Student: The target is prefoldin subunit 1 from Ustilaginaceae: MSSRIPDETLSQVLEKIQLQVYQTNQQLSALRAQIAAREREAKLNTLTLTELQAIQDPNAPFYRSVGKMFLQESQPVVLSELEQKQTAITSDLEALQKKQKYLQKQREDAQAHLKDIFSSVNRQQQQEA

The starting design is a 63-residue minibinder: SKIRRIQKIWEEQQRLVEEQEEAIAALGELLSEGEGEASEEEIAELQAEIERLQEELTELFAS

A model of the two together, with the target as the first chain:
């Protein structure tokens, strides 16, 4: 058994790395759902902003703002809130995409590790023949 | 043997991941290019394929 790792030890190492790939895949799946949800929120928010900006008439909204109790927070407050929401969504998307990149790298490294181990095992078996 | 079984699972997982990554890339291109009615249907099909591939990955590890 010169320089050869026992099959049971090798099997345990392979199972550990394969479990890491599985867990990373589950994390990536959940992250994709989060990114998709935020992208949907960004699109809806953009459509709402576009519709409100297209309808906006400085003369018409100004007259309706005279109803202070009812309309004081209507158009300018809603536009401001939607713009702040868009900024928050974009910031969240950037953070989620950075995490996605990190997890993709982690998966690639684990997969490369498994590939190297299997290649080494195959070469070792061929040399013994 | 146990190692040969692990290797077969690894090879199938690699194929499924590559297919899933291709679908995710295609979805990303559709989402960034703007949308028509055909694009909405293509988006739904890609999302379903990504989910199906994720289910296959999960079943592969449970077997």
């Amino acid at each position: 058994m010169s320089s050869r790792i026992p099959d049971e030890t090798l099997s345990q190492v392979l199972e550990k790395i394969q479990l890491q790939v599985y867990q990373t895949n589950q994390q990536l799946s959940a992250l994709r759902a989060q990114i998709a949800a935020r992208e949907r929120e960004a699109k809806l928010n953009t459509l709402t902003l576009t519709e409100l900006q297209a309808i906006q008439d400085p003369n018409a909204p100004f007259y309706r703002s005279v109803g202070k109790m009812f309309l004081q927070e209507s158009q300018p407050v809603v536009l401001s809130e939607l713009e702040q929401k868009q900024t928050a969504i974009t910031s969240d998307l950037e953070a989620l995409q950075k995490k996605q990149k990190y997890l993709q790298k982690q998966r690639e490294d684990a997969q490369a590790h498994l590939k190297d181990i299997f290649s080494s095992v195959n070469r070792q078996q061929q040399q013994e023949a | 043997s146990k190692i040969r079984r692990i290797q077969k699972i690894w090879e199938e997982q690699q194929r499924l991941v590559e297919e899933q990554e291709e679908a995710i890339a295609a979805l990303g291109e559709l989402l960034s290019e703007g949308e028509g009615e055909a694009s909405e249907e293509e988006i739904a099909e890609l999302q379903a394929e990504i989910e199906r591939l994720q289910e296959e990955l999960t079943e592969l590890f449970a077997s």

Where does it sit?

Tutor: Along the target's helices, around residues D7 to R32 and R107 to F118. The binder's first helix makes most of the contacts, helped by its second. All structures here, and all gains or losses in binding, are computed rather than measured. Each variant is made from the best design so far, the incumbent, and compared with it.

Student: In the first helix, binder I3 lies against target D7, L10 and S11, and I6 against target L14 and E15. If we make I3T/I6P, do we lose affinity?

Tutor: Yes, predicted affinity falls sharply, and no reliable bound arrangement emerges. Proline probably disrupts the helix, though the swaps aren't separated.

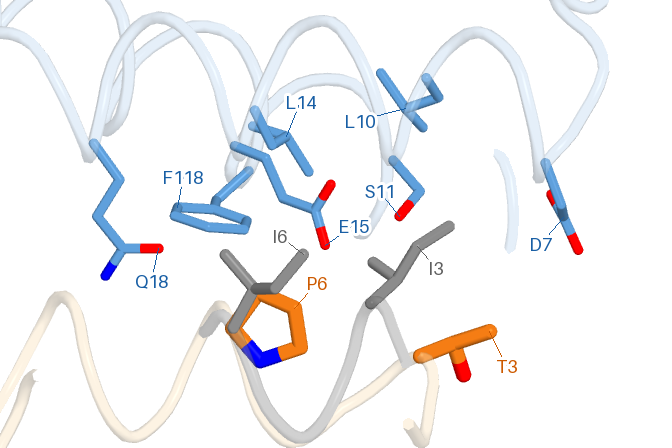
I3T/I6P overlaid on the earlier pose near target L10, L14 and E15, with old side chains gray, new ones orange and target residues blue. Here and below, any dashes link polar atoms that lie close in one sampled model; a bond that most other predictions lack is treated as absent in the text.

Student: Binder Q7 rests on target F118, while Q13 grazes target V21, N25 and Q111. Suppose Q7W/Q13I were introduced. What would happen to binding?

Tutor: It would probably weaken greatly. Again the binder can't be placed with confidence, so crowding by tryptophan is only a guess.

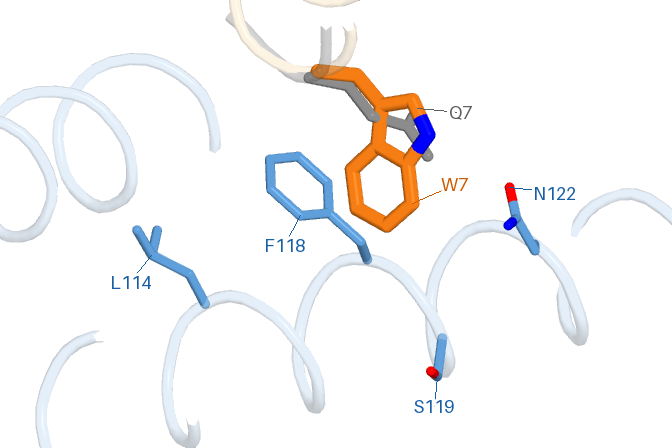
Q7W overlaid on the earlier pose near target L114, F118 and N122.

Student: Binder E35, in the loop, has no lasting partner, and T58, in the second helix, hydrogen-bonds to target Q26. Does E35G/T58D retain less affinity than the incumbent?

Tutor: No, it is predicted to retain about the same. D58 bonds to target Y22 instead, apparently an even trade. The starting design stays.

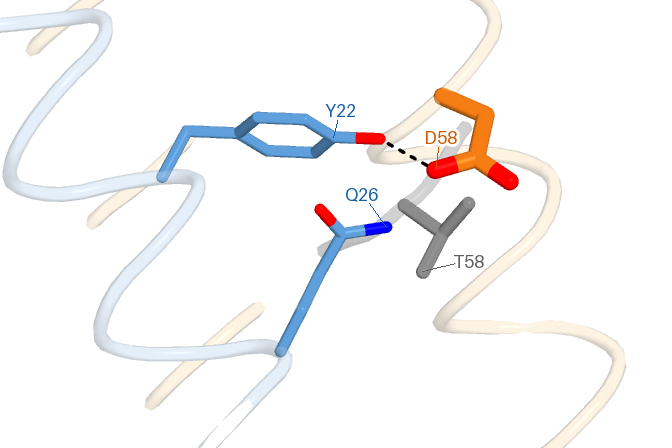
T58D with target Y22 and Q26.

Student: Binder S32, late in the first helix, also lacks a stable contact. How does S32L/T58D alter the interaction?

Tutor: The modelled interaction is enhanced, making this the incumbent. L32 packs against target E39 and makes a backbone hydrogen bond to target K43, while D58 again bonds to target Y22. Since T58D brings no gain alongside E35G, leucine extending the interface seems the likelier cause, though it isn't tested alone.

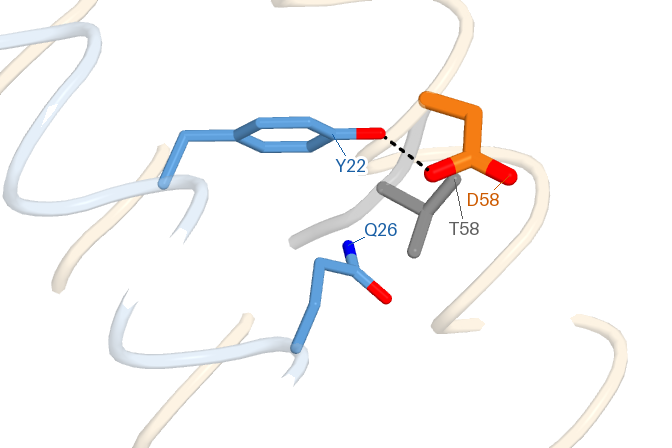
T58D, from S32L/T58D, with target Y22 and Q26.

Student: Binder K2 now forms a salt bridge with target E8 and touches S11, while binder L57 skims target Y22. Would you expect K2Y/L57F to loosen the hold?

Tutor: Yes, the predicted hold loosens greatly. Y2 keeps target S11 and hydrogen-bonds to E15, and F57 leans on target Y22. Losing the salt bridge may outweigh these gains, but either swap could be responsible.

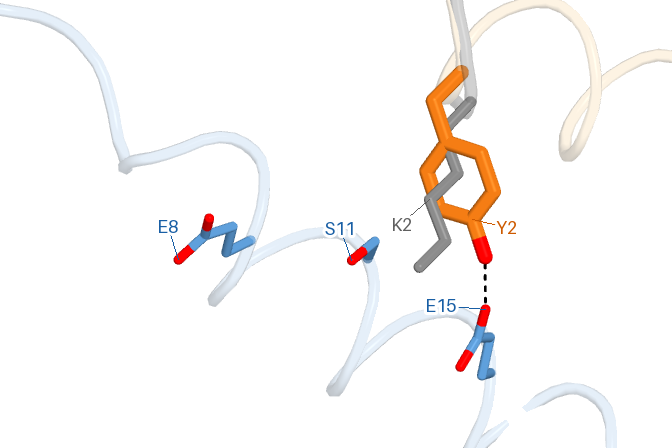
K2Y with target E8, S11 and E15.

Student: Binder I24, in the first helix, lies against target R32. If we make I24H, do we lose affinity?

Tutor: No, predicted affinity rises greatly, and this becomes the incumbent. H24 still meets target R32 and adds packing and a hydrogen bond with S29. Nearby, binder Q20 gains a bond to target N25. Histidine probably suits this polar patch because its ring offers both a flat face and hydrogen-bonding nitrogens.

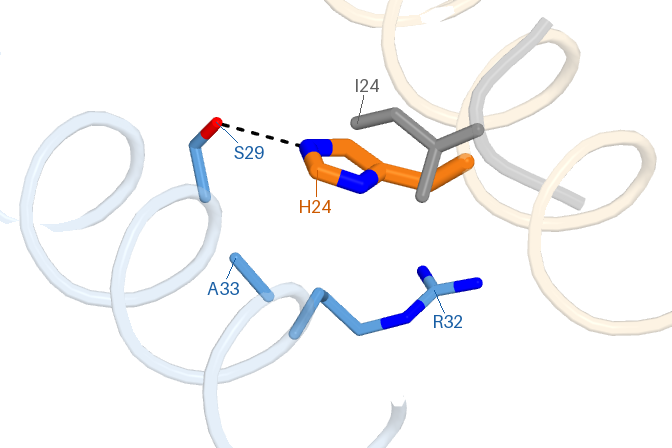
I24H with target S29, R32 and A33.

Student: Binder I6 touches target S11, L14 and E15, with a backbone hydrogen bond to Q18. Suppose we introduce I6H/H24I, also giving up the histidine beside target S29. What happens?

Tutor: Binding would probably weaken a great deal. H6 adds hydrogen bonds to target S11 and Q18 and reaches F118, but I24 keeps only target R32. The new bonds apparently can't repay the loss around target S29.

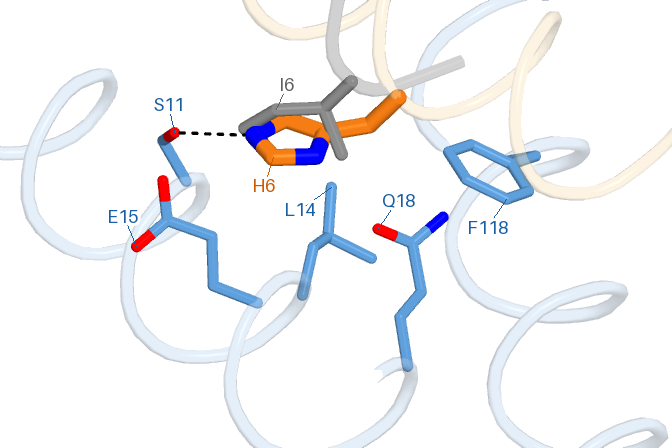
I6H with target S11, L14, E15, Q18 and F118.

Student: Binder I9 brushes target Q18, and L31 sits against target A36 and R40. Does I9K/L31I retain less affinity than the incumbent?

Tutor: No, it is predicted to hold more, and both swaps carry forward. K9 settles against target Q18. I31 keeps the old partners and adds target E39 and a backbone hydrogen bond to K43. Lysine's reach and isoleucine's branching may each improve the fit, but their shares are unknown.

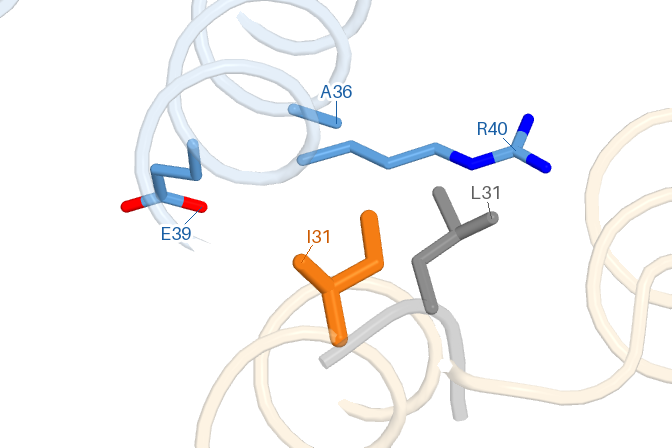
L31I with target A36, E39 and R40.

Student: Binder Q20 hydrogen-bonds to target N25 and S29, a turn away from H24 on target S29 and R32. How does Q20K/H24I alter the interaction?

Tutor: The computed interaction is diminished, and the binder shifts. K20 finds no steady partner, and I24 hardly reaches target R32. Dismantling this cluster of hydrogen bonds is the likely cost.

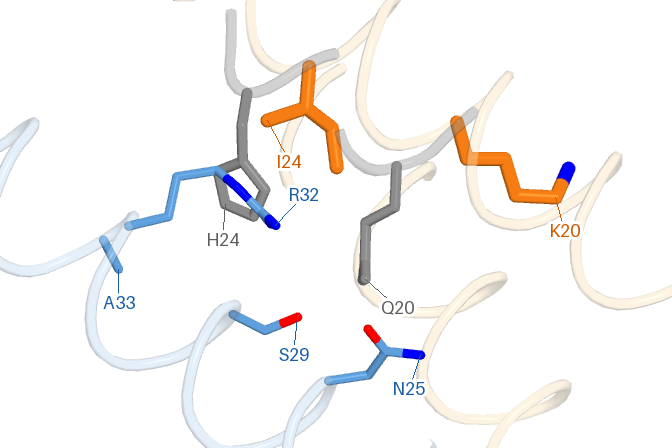
Q20K/H24I with target N25, S29, R32 and A33.

Student: Binder G36, in the loop, only grazes target K43 and L47. Would G36Y loosen the hold?

Tutor: No, the predicted hold is essentially unchanged. Tyrosine grazes the same residues, so its ring seems to find nowhere to settle. The incumbent stays.

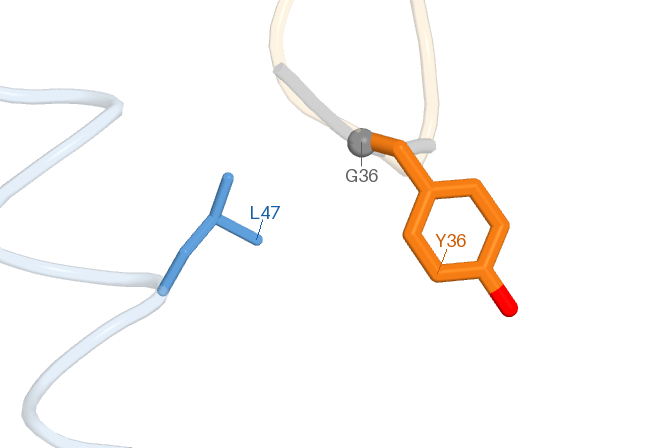
G36Y with target L47.

Student: Binder F61, near the end of the second helix, covers target Q18, L19 and Y22. If we make F61L, do we lose affinity?

Tutor: No, predicted affinity is kept. Leucine gives up target L19 but still meets Q18 and Y22, which suggests the aromatic ring is dispensable. With no gain, F61 stays.

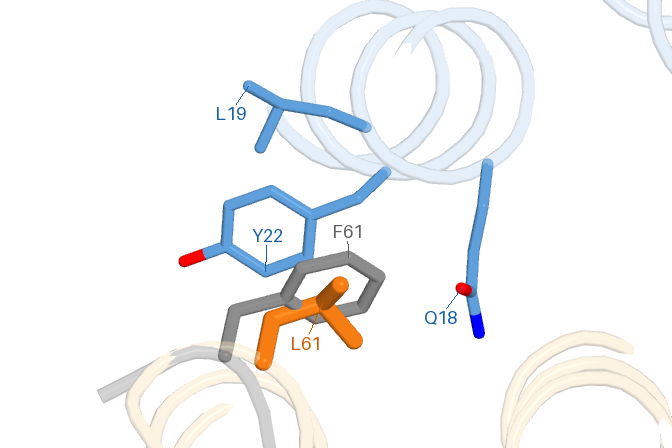
F61L with target Q18, L19 and Y22.

Student: Suppose F61I were introduced against those same target residues. What would happen to binding?

Tutor: Probably little change at all. I61 touches only target Y22, so this position's contacts with target Q18 and L19 seem to add little.

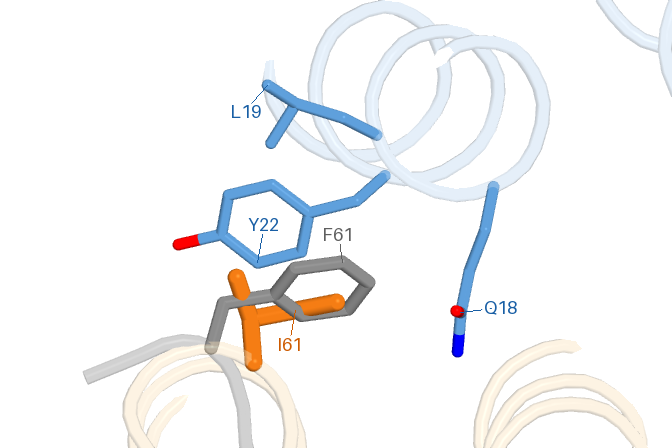
F61I with target Q18, L19 and Y22.

Student: Binder I6 contacts target S11, L14 and E15, and V17 rests on target N25. Does I6L/V17A retain less affinity than the incumbent?

Tutor: Yes, it is predicted to retain less. L6 keeps those partners and adds a backbone hydrogen bond to target Q18, but A17 scarcely reaches target N25. Binder K9 and Q13 also lose their contacts with target Q18. Alanine may leave a gap, or leucine may disturb its neighbours.

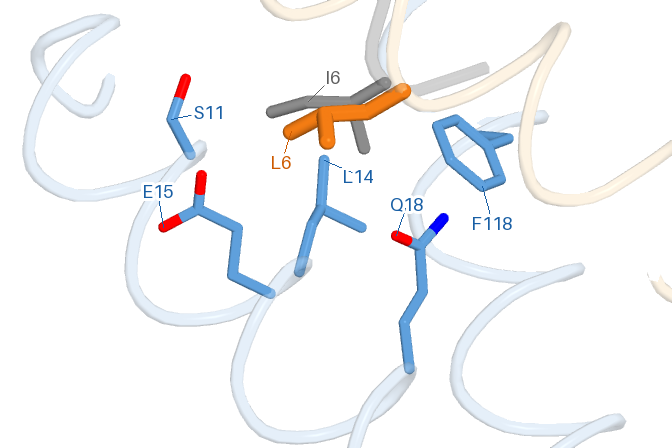
I6L with target S11, L14, E15 and Q18.

Student: Binder E21 forms salt bridges with target R32 and R107, while Q54 lightly brushes target Y22, N25, Q26 and S29. How does E21Y/Q54N alter the interaction?

Tutor: The modelled interaction is greatly diminished. N54 gains a hydrogen bond to target S29, but Y21 loses both bridges and only skims target R32. Removing the negative charge between two arginines is the likeliest cause, though that swap isn't isolated.

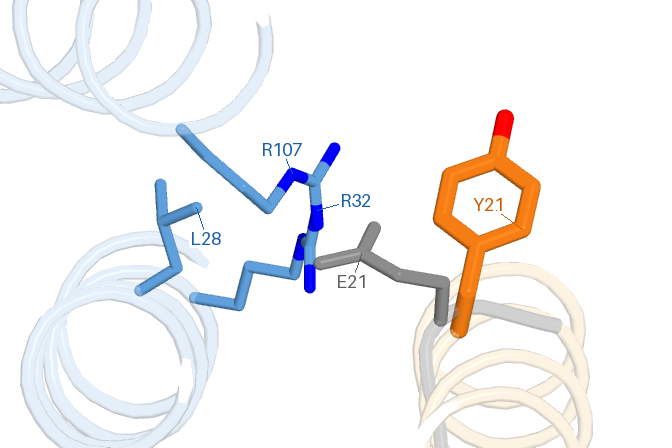
E21Y with target L28, R32 and R107.

Student: Back to binder F61, on target Q18, L19 and Y22. Would you expect the polar swap F61Q to loosen the hold?

Tutor: No, the expected hold is about the same. Glutamine hydrogen-bonds to target Q18 and still lies against Y22, so this position apparently needn't be hydrophobic.

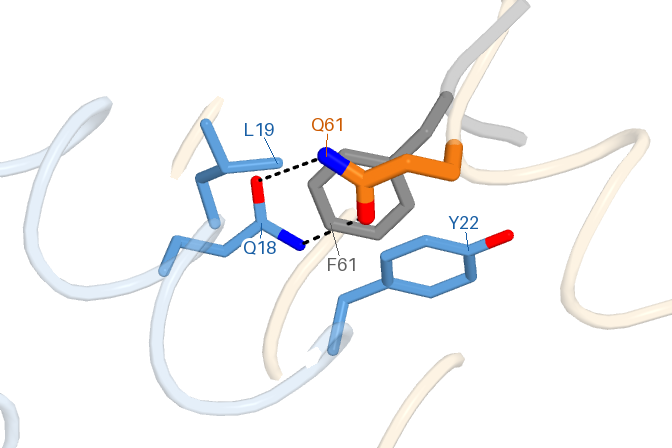
F61Q with target Q18, L19 and Y22.

Student: Binder E40, early in the second helix, makes a salt bridge with target R40. If we make E40Q, do we lose affinity?

Tutor: No, computed affinity is kept, although neutral glutamine makes only slight contact with target R40. This bridge lies toward the edge of the interface, where exposure to water may limit its worth.

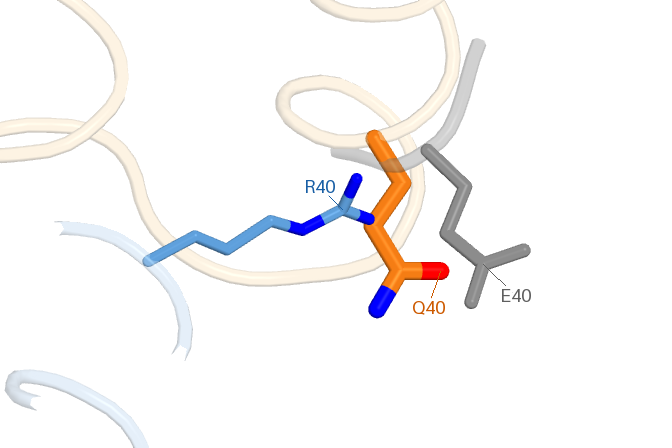
E40Q with target R40.

Student: Binder I6 sits on target S11, L14 and E15, and W10 among target V21, Q111, L114 and F118. Suppose I6T/W10I were introduced. What would happen?

Tutor: Binding would probably change little, so the incumbent stays. T6 hydrogen-bonds to target S11 and keeps L14, while I10 meets target L14, Q18, L114 and F118. Together, the smaller side chains seem to cover this hydrophobic patch adequately.

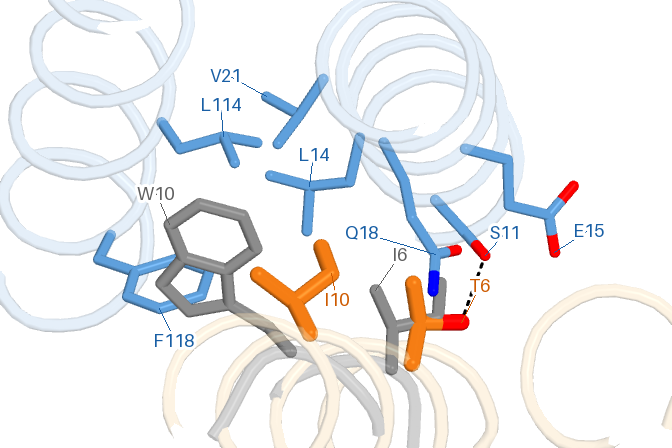
I6T/W10I with target S11, L14, Q18, V21, L114 and F118.

Student: Binder H24 hydrogen-bonds to target S29 and lies against both S29 and R32. Does H24I alone retain less affinity than the incumbent?

Tutor: Yes, it is predicted to retain far less. Isoleucine still touches target R32 but loses S29. This single swap supports the inference that removing histidine also hurts I6H/H24I and Q20K/H24I.

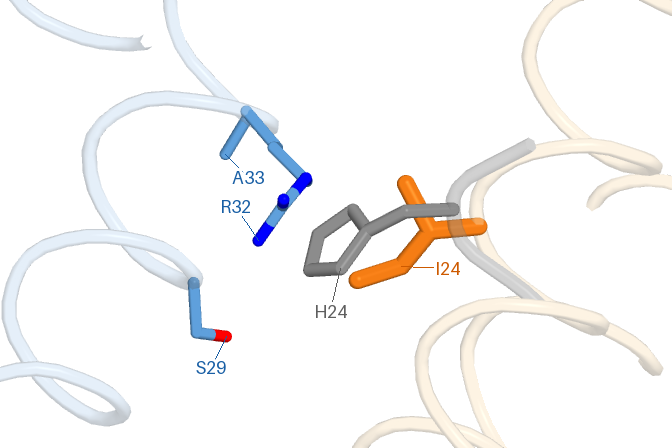
H24I with target S29, R32 and A33.

Student: Which design is best overall?

Tutor: The one carrying I9K/I24H/L31I/S32L/T58D, which has a confidently modelled interface and is predicted to bind far better than the start: SKIRRIQKKWEEQQRLVEEQEEAHAALGELILEGEGEASEEEIAELQAEIERLQEELDELFAS

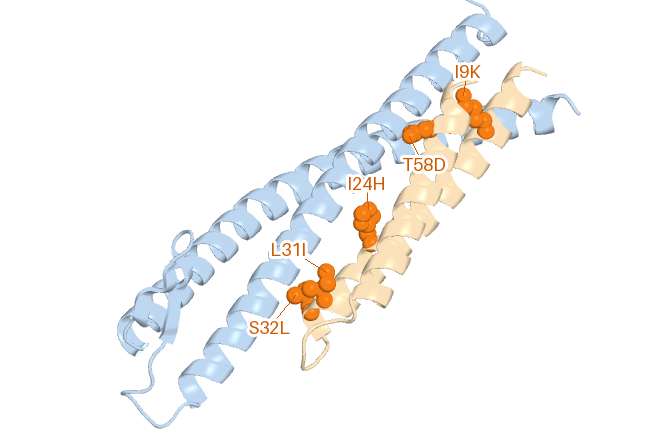
The whole final complex, with the target pale blue, the binder pale orange and side chains that differ from the start as orange spheres.

Student: So what does this target want from a binder?

Tutor: The predictions favor an unbroken first helix with a polar middle. The clearest preference is histidine at binder position 24, stacking against target R32 and hydrogen-bonding to S29. Paired swaps also point to an acid at binder 21 between target R32 and R107, and more tentatively to valine at 17 against target N25. Binder Q20 bonds to target N25 and S29, though its own worth is untested.

On either side, the favored design has aliphatic side chains at binder 31 and 32 near target A36 to K43, lysines at 2 and 9, and packing from 6 and 10 over target L14, L114 and F118, with some freedom in size. Binder positions 36, 40 and 61 tolerate the swaps tried.

The predictions argue against isoleucine at 24 and, with the caution owed to paired swaps, against proline in the first helix, tyrosine in place of the charges at 2 or 21, and the combinations Q7W/Q13I and I6L/V17A.